Engineer: The target is a C-type lectin domain-containing protein from Onchocercidae, possibly just one domain of it: MRFLESENISAVKYERMCVEEDAHLVSIHSETENAFVYGLAGCERVFIGLRGQTSDRFGWLDGSRVDFKNFFPGFPLGTQYCAYMSGESMFWYTDSCFTKGCAVCKKVN

The starting design is a 67-residue minibinder: MKKNKKIYRFYILKKKGNKIKKVTFEVTVEDGEIVEAIIKNDDGEELVIEAEMTVKEFKDIIKYFLQ

In silico complex, binder last:
């Protein structure tokens, strides 16, 4: 039975849709910006633009510097390379790149 | 006096069944103050955002526009 999985979406597809708007999945550089993105969150899981290369190396899809992190204690997990923000707590988690969630794109200029 | 005008655009995307819903949030800032904030969705609904709004109220509006 697969129709429960019909709400799943690839974070890659969300990023492609952001890029179609000349944007990227959101990068977050301060507690204030984190709270702002939390306010925009319309679901329980909000894909953000952080991606892992290895268990201890992450980068923003928009190429900006990783200068702020808000992971829940115990995250990131080394085998899960997509990141999301909880729509309930503002903390970040890692998970599969194909799961239920929404996304926030940020466009500057 | 010099005016610094910036327009910030955010897109909120959510898969619902076979569709992906989109909400556009646009904020215009002049000299450090929000002078306009607008939420729009794919159904043509539009709302000008009040400046004195809590985060909870804002999230509820986003959820409504994503329906």

How does it sit?

Analyst: Its first strand pairs with the target's edge, making backbone hydrogen bonds from binder Arg9, Tyr11 and Leu13 to target Lys107, Cys105 and Ala103. On one side, binder Tyr11, Leu13 and Ile20 meet the target helix bearing Tyr14, Met17 and Glu21. On the other, binder Phe10, Ile12, Phe25 and the binder's helix gather around target Leu40. All structures and binding effects here are computed, with no experimental test.

Engineer: What happens with L13Y and T24K?

Analyst: Predicted binding is much weaker than for the start, our reference. Binder Leu13 lies against target Tyr14, Met17 and Cys105, while binder Thr24 has no lasting contact. The mutant cannot be placed reliably, so contacts don't explain the loss.

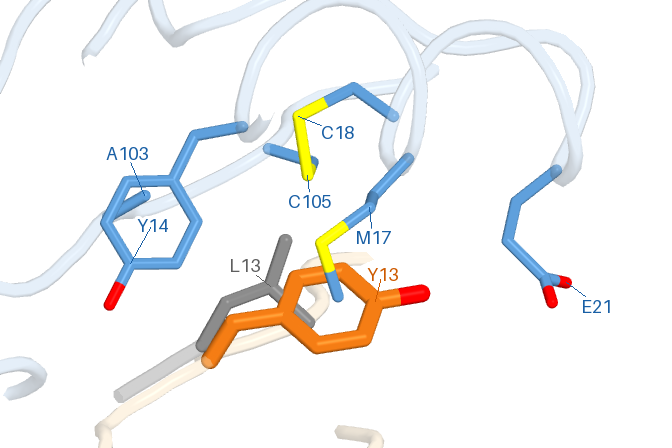
L13Y near target Tyr14, Met17 and Cys105, with the old side chain gray, the new one orange and target residues blue. Each close-up shows one of several predicted models, with close polar atoms joined by dashes; the discussion ignores those that don't recur across predictions.

Engineer: And R9D, L13A and K15N?

Analyst: A large predicted loss, with the pose uncertain. Aspartate removes the like-charge pairing of binder Arg9 with target Lys107. However, alanine gives up most of Leu13's nonpolar surface, and asparagine may not reach the backbone of target Ser6 and Asn8 as Lys15 does.

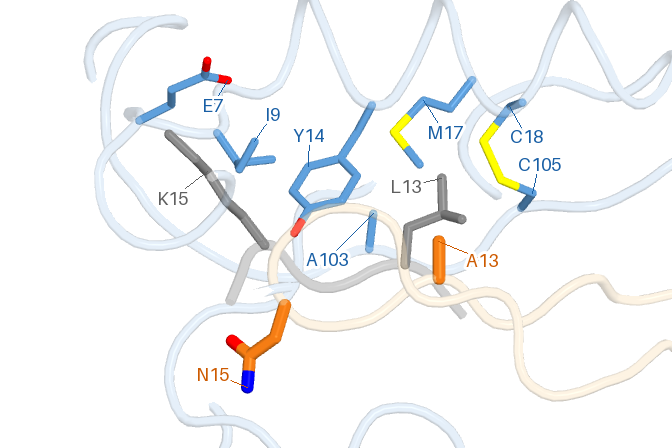
K15N and L13A beside target Glu7, Ile9, Tyr14 and Met17.

Engineer: What about F10Y with I62K?

Analyst: Predicted binding is far weaker, and no dependable pose emerges. Binder Phe10 and Ile62 both touch target Leu40, and Phe10 also meets Phe36 and Lys106. Bringing a hydroxyl and a charge to this largely greasy patch may be costly.

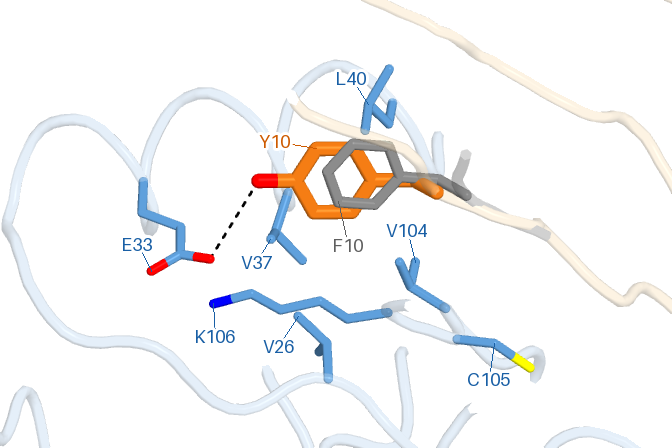
F10Y among target Val37, Leu40, Val104 and Lys106.

Engineer: How do I12V and I20L fare?

Analyst: They bring a large predicted loss. Binder Ile12 rests on target Leu40, and binder Ile20 on target Ile9, Lys13 and Met17. Both edits are chemically mild, and without a trustworthy pose the cause is unclear.

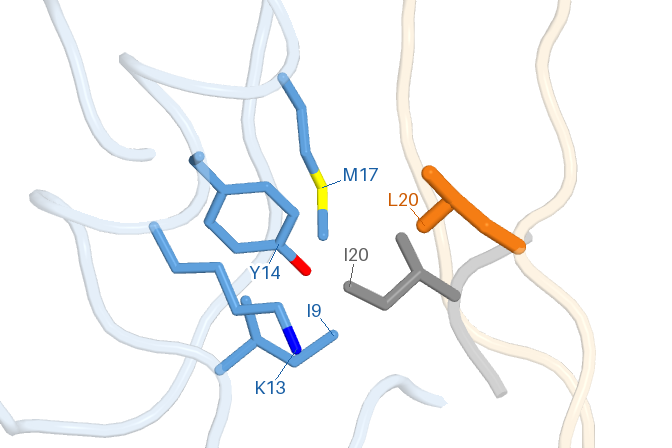
I20L near target Ile9, Lys13, Tyr14 and Met17.

Engineer: Suppose we combine Y11I, L13Y and V55I.

Analyst: That is a predicted gain, and this mutant becomes the reference. Binder Ile11 keeps the backbone pairing and the contacts with target Glu21 and Cys105, shedding Ala23 and Lys107. Binder Tyr13 covers the same residues as leucine, and Ile55 stays on target Tyr38. Since L13Y fared badly with Tyr11 present, a compact, strand-favoring isoleucine may make room for the neighboring ring, though the accompanying edits differ too.

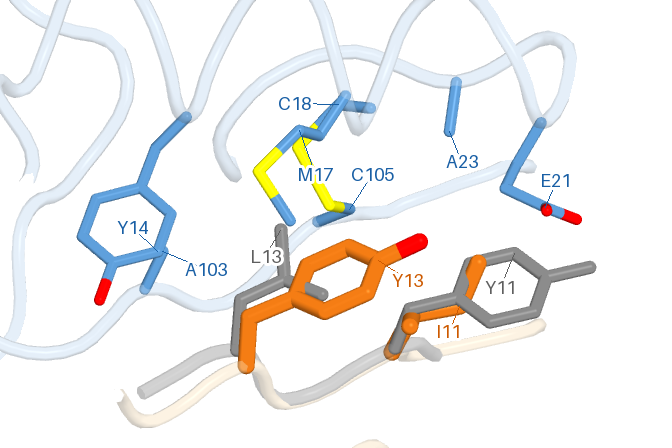
L13Y and Y11I against target Tyr14, Met17, Glu21 and Cys105.

Engineer: On that background, what do I12V and K59M do?

Analyst: Predicted binding is stronger, so both edits join the reference. Binder Val12 still touches target Leu40. Binder Lys59 hydrogen-bonded to the backbone of target Tyr38, Ala41 and Gly87, whereas methionine lies across Phe36, Gly39 and Leu40. Binder Ile55 shifts from target Tyr38 to Phe36, and binder Lys14 switches its hydrogen bond from target Gly42 to Ala41. The helix plausibly settles onto the nonpolar patch, but neither edit is isolated.

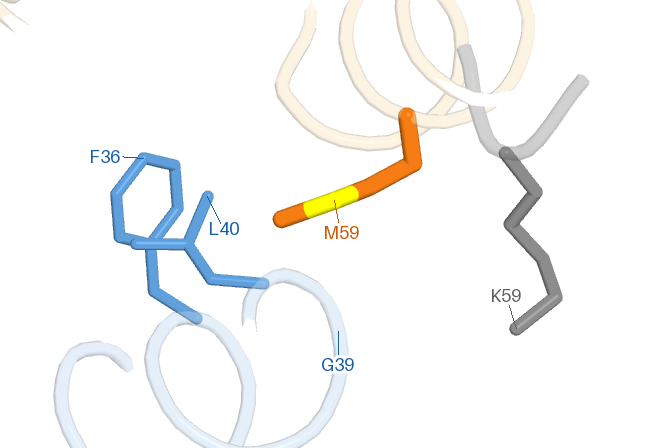
K59M by target Phe36, Gly39 and Leu40, with the old binder laid onto the new pose.

Engineer: How about N4G and I20L?

Analyst: Predicted binding is essentially unchanged, and the reference stands. Binder position 4 is in a loop with no persistent target contact either way. Binder Leu20 keeps target Ile9 but lets go of Met17, which seems tolerable here.

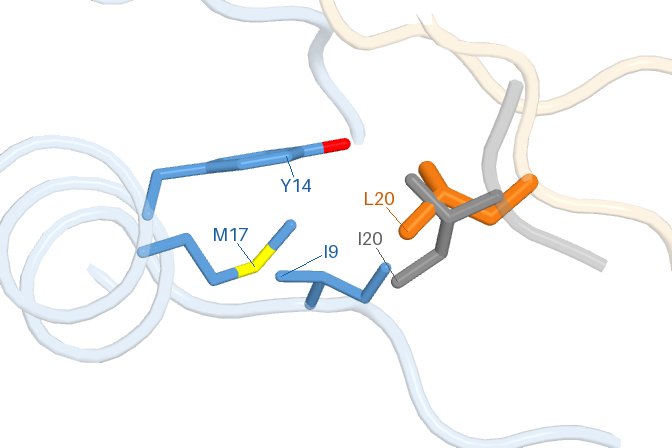
I20L next to target Ile9, Tyr14 and Met17.

Engineer: What comes of I11Y with Y13E?

Analyst: A large predicted loss, and the model cannot settle on a placement. Glutamate replaces the binder ring covering target Tyr14, Met17 and Cys105 with a charge, near target Glu21. That looks unfavorable, although the bulk restored at binder position 11 may contribute.

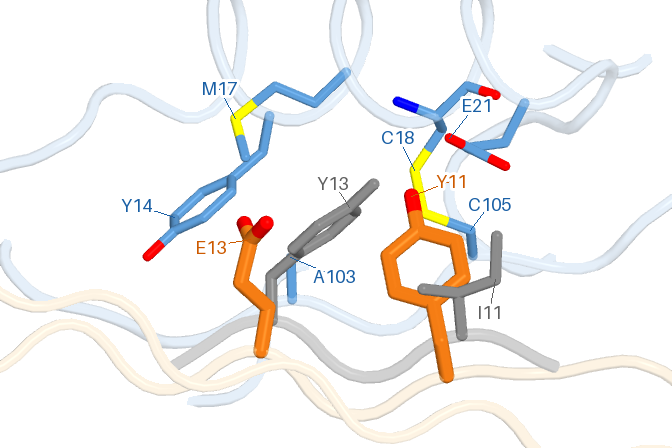
I11Y and Y13E near target Tyr14, Met17, Glu21 and Cys105, with the mutant laid onto the reference pose.

Engineer: And I11W, K15S and K22H?

Analyst: Predicted binding drops to far weaker than the reference. Binder Trp11 adds target Ala23 and Lys107 to isoleucine's contacts. But binder Ser15 loses lysine's hydrogen bonds to the backbone of target Ser6 and Glu7, only grazing Ile9, Tyr14 and Gly101, and binder His22 loses the salt bridge to target Glu21. The bigger ring evidently doesn't compensate, and may itself be a burden.

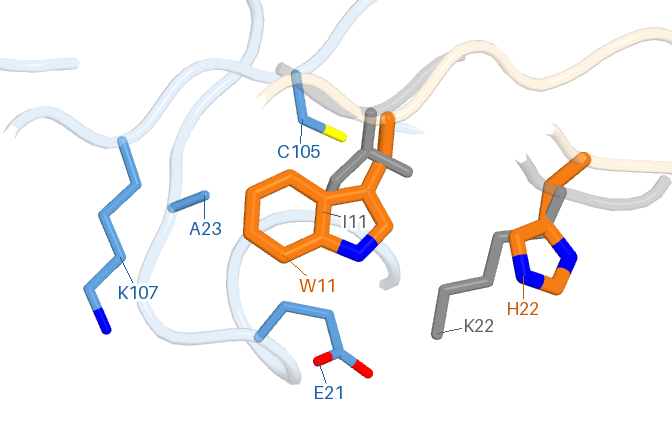
I11W and K22H around target Glu21, Ala23, Cys105 and Lys107.

Engineer: Take R9G, K14R and F58M.

Analyst: The result is a predicted loss. Binder Gly9 retains the backbone bond to target Lys107 but has no side chain to lean on it, and glycine tends to loosen strands. Binder Arg14 stays against target Cys102 while its hydrogen bond moves from Ala41 to Gly42. Binder Met58 merely brushes target Phe36, where phenylalanine made firmer contact. Any of these could matter.

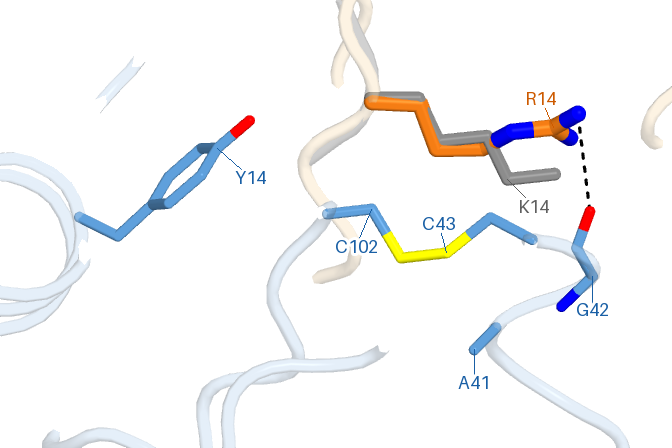
K14R beside target Ala41, Gly42 and Cys102.

Engineer: What do V12L, K15N and F25I give?

Analyst: Weaker predicted binding. Binder Leu12 meets target Ala41 instead of Leu40, which binder Ile25 still touches. Binder Asn15 bonds to the backbone of target Gly101 instead of Ser6 and Glu7, and binder Ile20 loses target Met17. As with serine, a shorter side chain at 15 appears unable to reach lysine's partners.

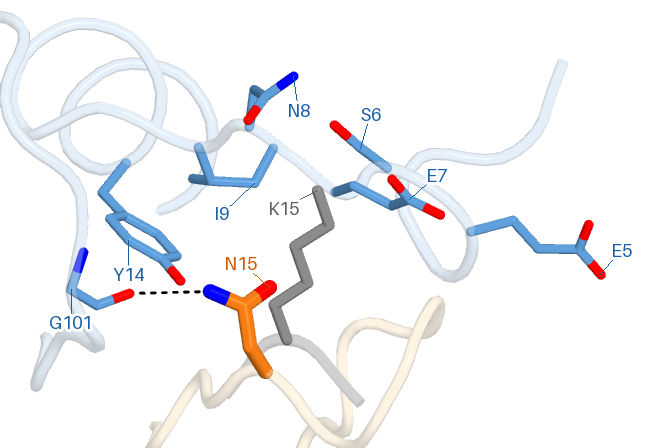
K15N among target Ser6, Glu7, Tyr14 and Gly101.

Engineer: How does the mutant with R9K, Y13T and I55M compare?

Analyst: It shows a large predicted loss. Binder Thr13 keeps its backbone bond to target Ala103 and its contact with Tyr14, but falls short of Met17 and Cys105, which probably leaves nonpolar surface uncovered. Binder Lys9 keeps the backbone bond to target Lys107 without arginine's packing, while Met55 adds target Thr32 to Phe36.

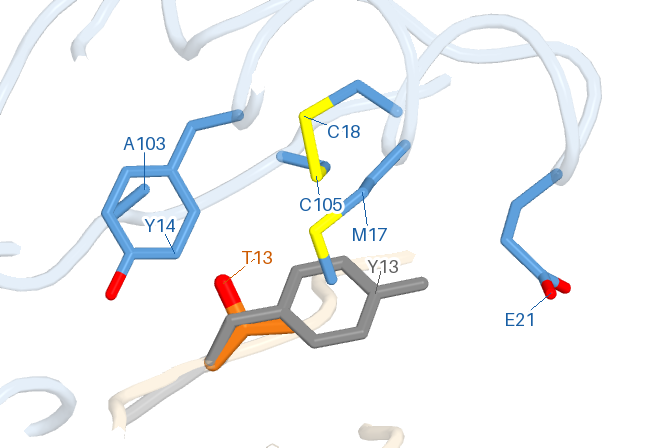
Y13T facing target Tyr14, Met17, Ala103 and Cys105.

Engineer: What about I11L, I20L and V27L?

Analyst: Predicted binding is weaker. Binder Leu11 and Leu20 keep the isoleucines' partners, and binder Leu27 sits more fully on target Phe36 than valine does, so the contacts don't account for it. Leucine's lower preference for strands is one possibility.

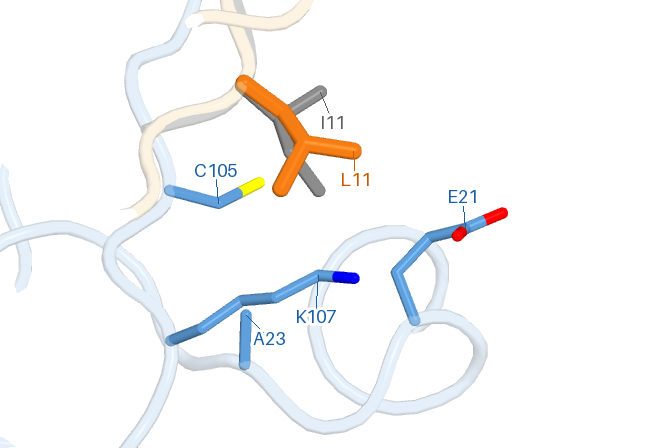
I11L near target Glu21, Ala23, Cys105 and Lys107.

Engineer: And V12N, Y13F and I20D?

Analyst: Together they give a large predicted loss. Binder Asn12 trades nonpolar contact with target Leu40 for a hydrogen bond to its backbone. Binder Phe13 keeps target Met17 and Cys105 but exchanges Tyr14 for Glu21, and binder Asp20 loses target Ile9. Polar groups at greasy sites are plausible culprits, so this says little about phenylalanine alone.

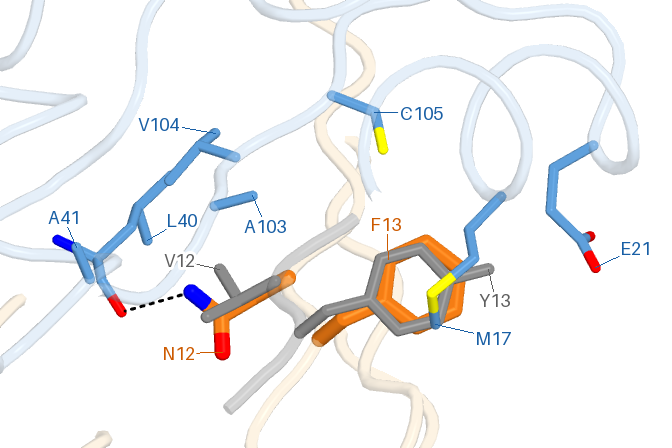
Y13F and V12N by target Met17, Glu21, Leu40 and Cys105.

Engineer: What follows from R9S and Y13V?

Analyst: Much weaker predicted binding. Binder Ser9 preserves both the backbone bond and the contact with target Lys107. Binder Val13, like threonine, stays paired with target Ala103 and touches Tyr14 but misses Met17 and Cys105. Valine is nonpolar, which suggests that this position needs reach as well.

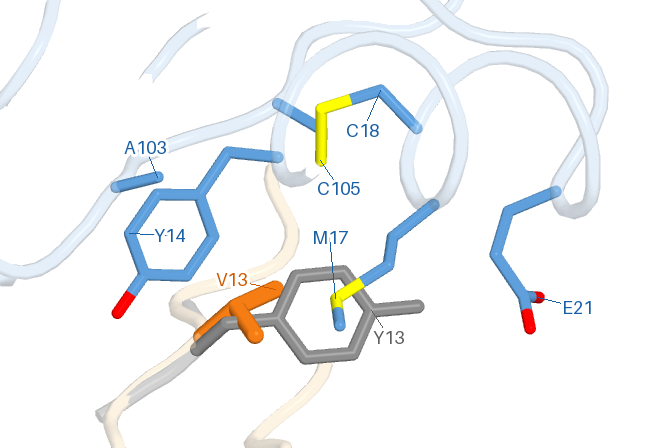
Y13V opposite target Tyr14, Met17, Ala103 and Cys105.

Engineer: How about T24K with F25Y?

Analyst: There is no clear predicted change, so neither edit is kept. Binder Lys24 forms a salt bridge with target Glu21 where threonine had no regular contact, and binder Tyr25 rests on target Leu40 as phenylalanine does. An exposed ion pair may add little, especially with binder Lys22 already engaging that glutamate.

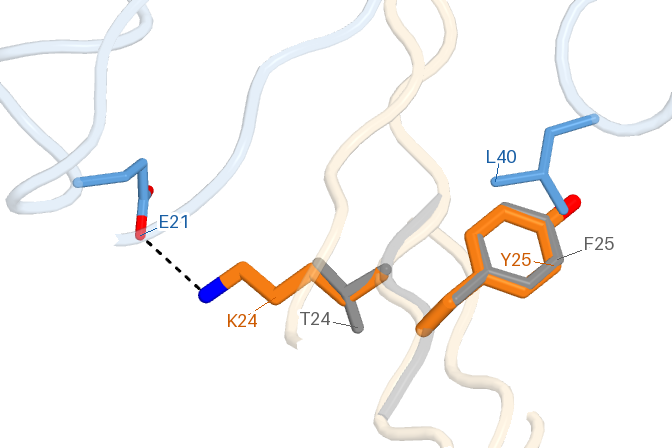
F25Y and T24K with target Leu40 and Glu21.

Engineer: And I11Y, Y13E and M59K?

Analyst: The predicted loss is large, with no credible pose. Lysine removes the methionine that spans target Phe36, Gly39 and Leu40. But I11Y and Y13E already fare this badly without it, so its own cost can't be read.

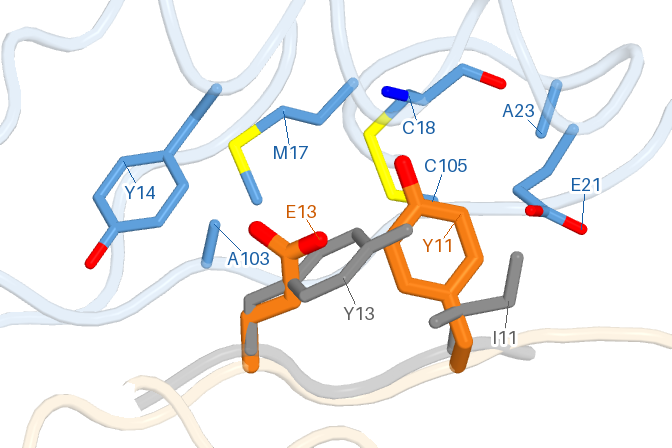
Y13E and I11Y near target Tyr14, Met17, Glu21 and Cys105, with the mutant overlaid on the reference pose.

Engineer: Which design comes out best overall?

Analyst: The reference carrying Y11I, I12V, L13Y, V55I and K59M. Its predicted binding is far stronger than the start's, and its interface is modeled with confidence. Its sequence is: MKKNKKIYRFIVYKKKGNKIKKVTFEVTVEDGEIVEAIIKNDDGEELVIEAEMTIKEFMDIIKYFLQ

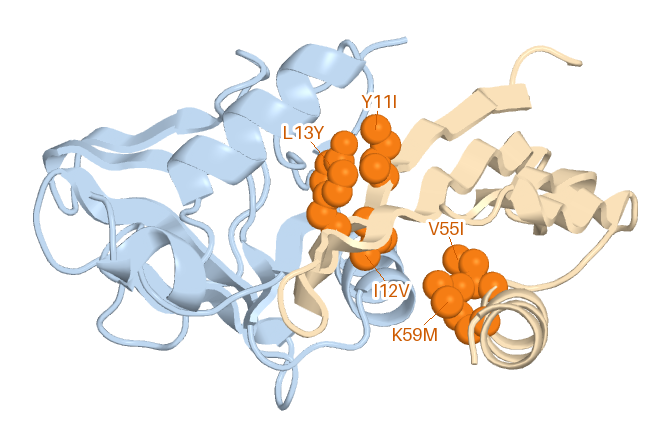
The whole final complex, with the target pale blue, the binder pale orange and side chains that differ from the start as orange spheres.

Engineer: So what does this target want from a binder?

Analyst: The predictions favor a strand paired through binder positions 9, 11 and 13 with target Lys107, Cys105 and Ala103. They favor a large side chain at 13 covering target Tyr14, Met17 and Cys105, best seen with tyrosine beside isoleucine at 11. Around target Phe36 and Leu40, they favor nonpolar binder residues: Phe10, Val12, Ile55, Phe58 and Met59, with an aromatic ring at 25. At the edges, the best design keeps binder Ile20 on target Ile9 and Met17, Lys15 reaching the backbone of target Ser6 and Glu7, and Lys22 paired with target Glu21.

The things to avoid appear to be short or acidic side chains at binder position 13, bulky rings at 11, shortening Lys15, and polar substitutions at 10, 12, 20 or 62. Because the edits come in groups, each single-position preference remains an inference.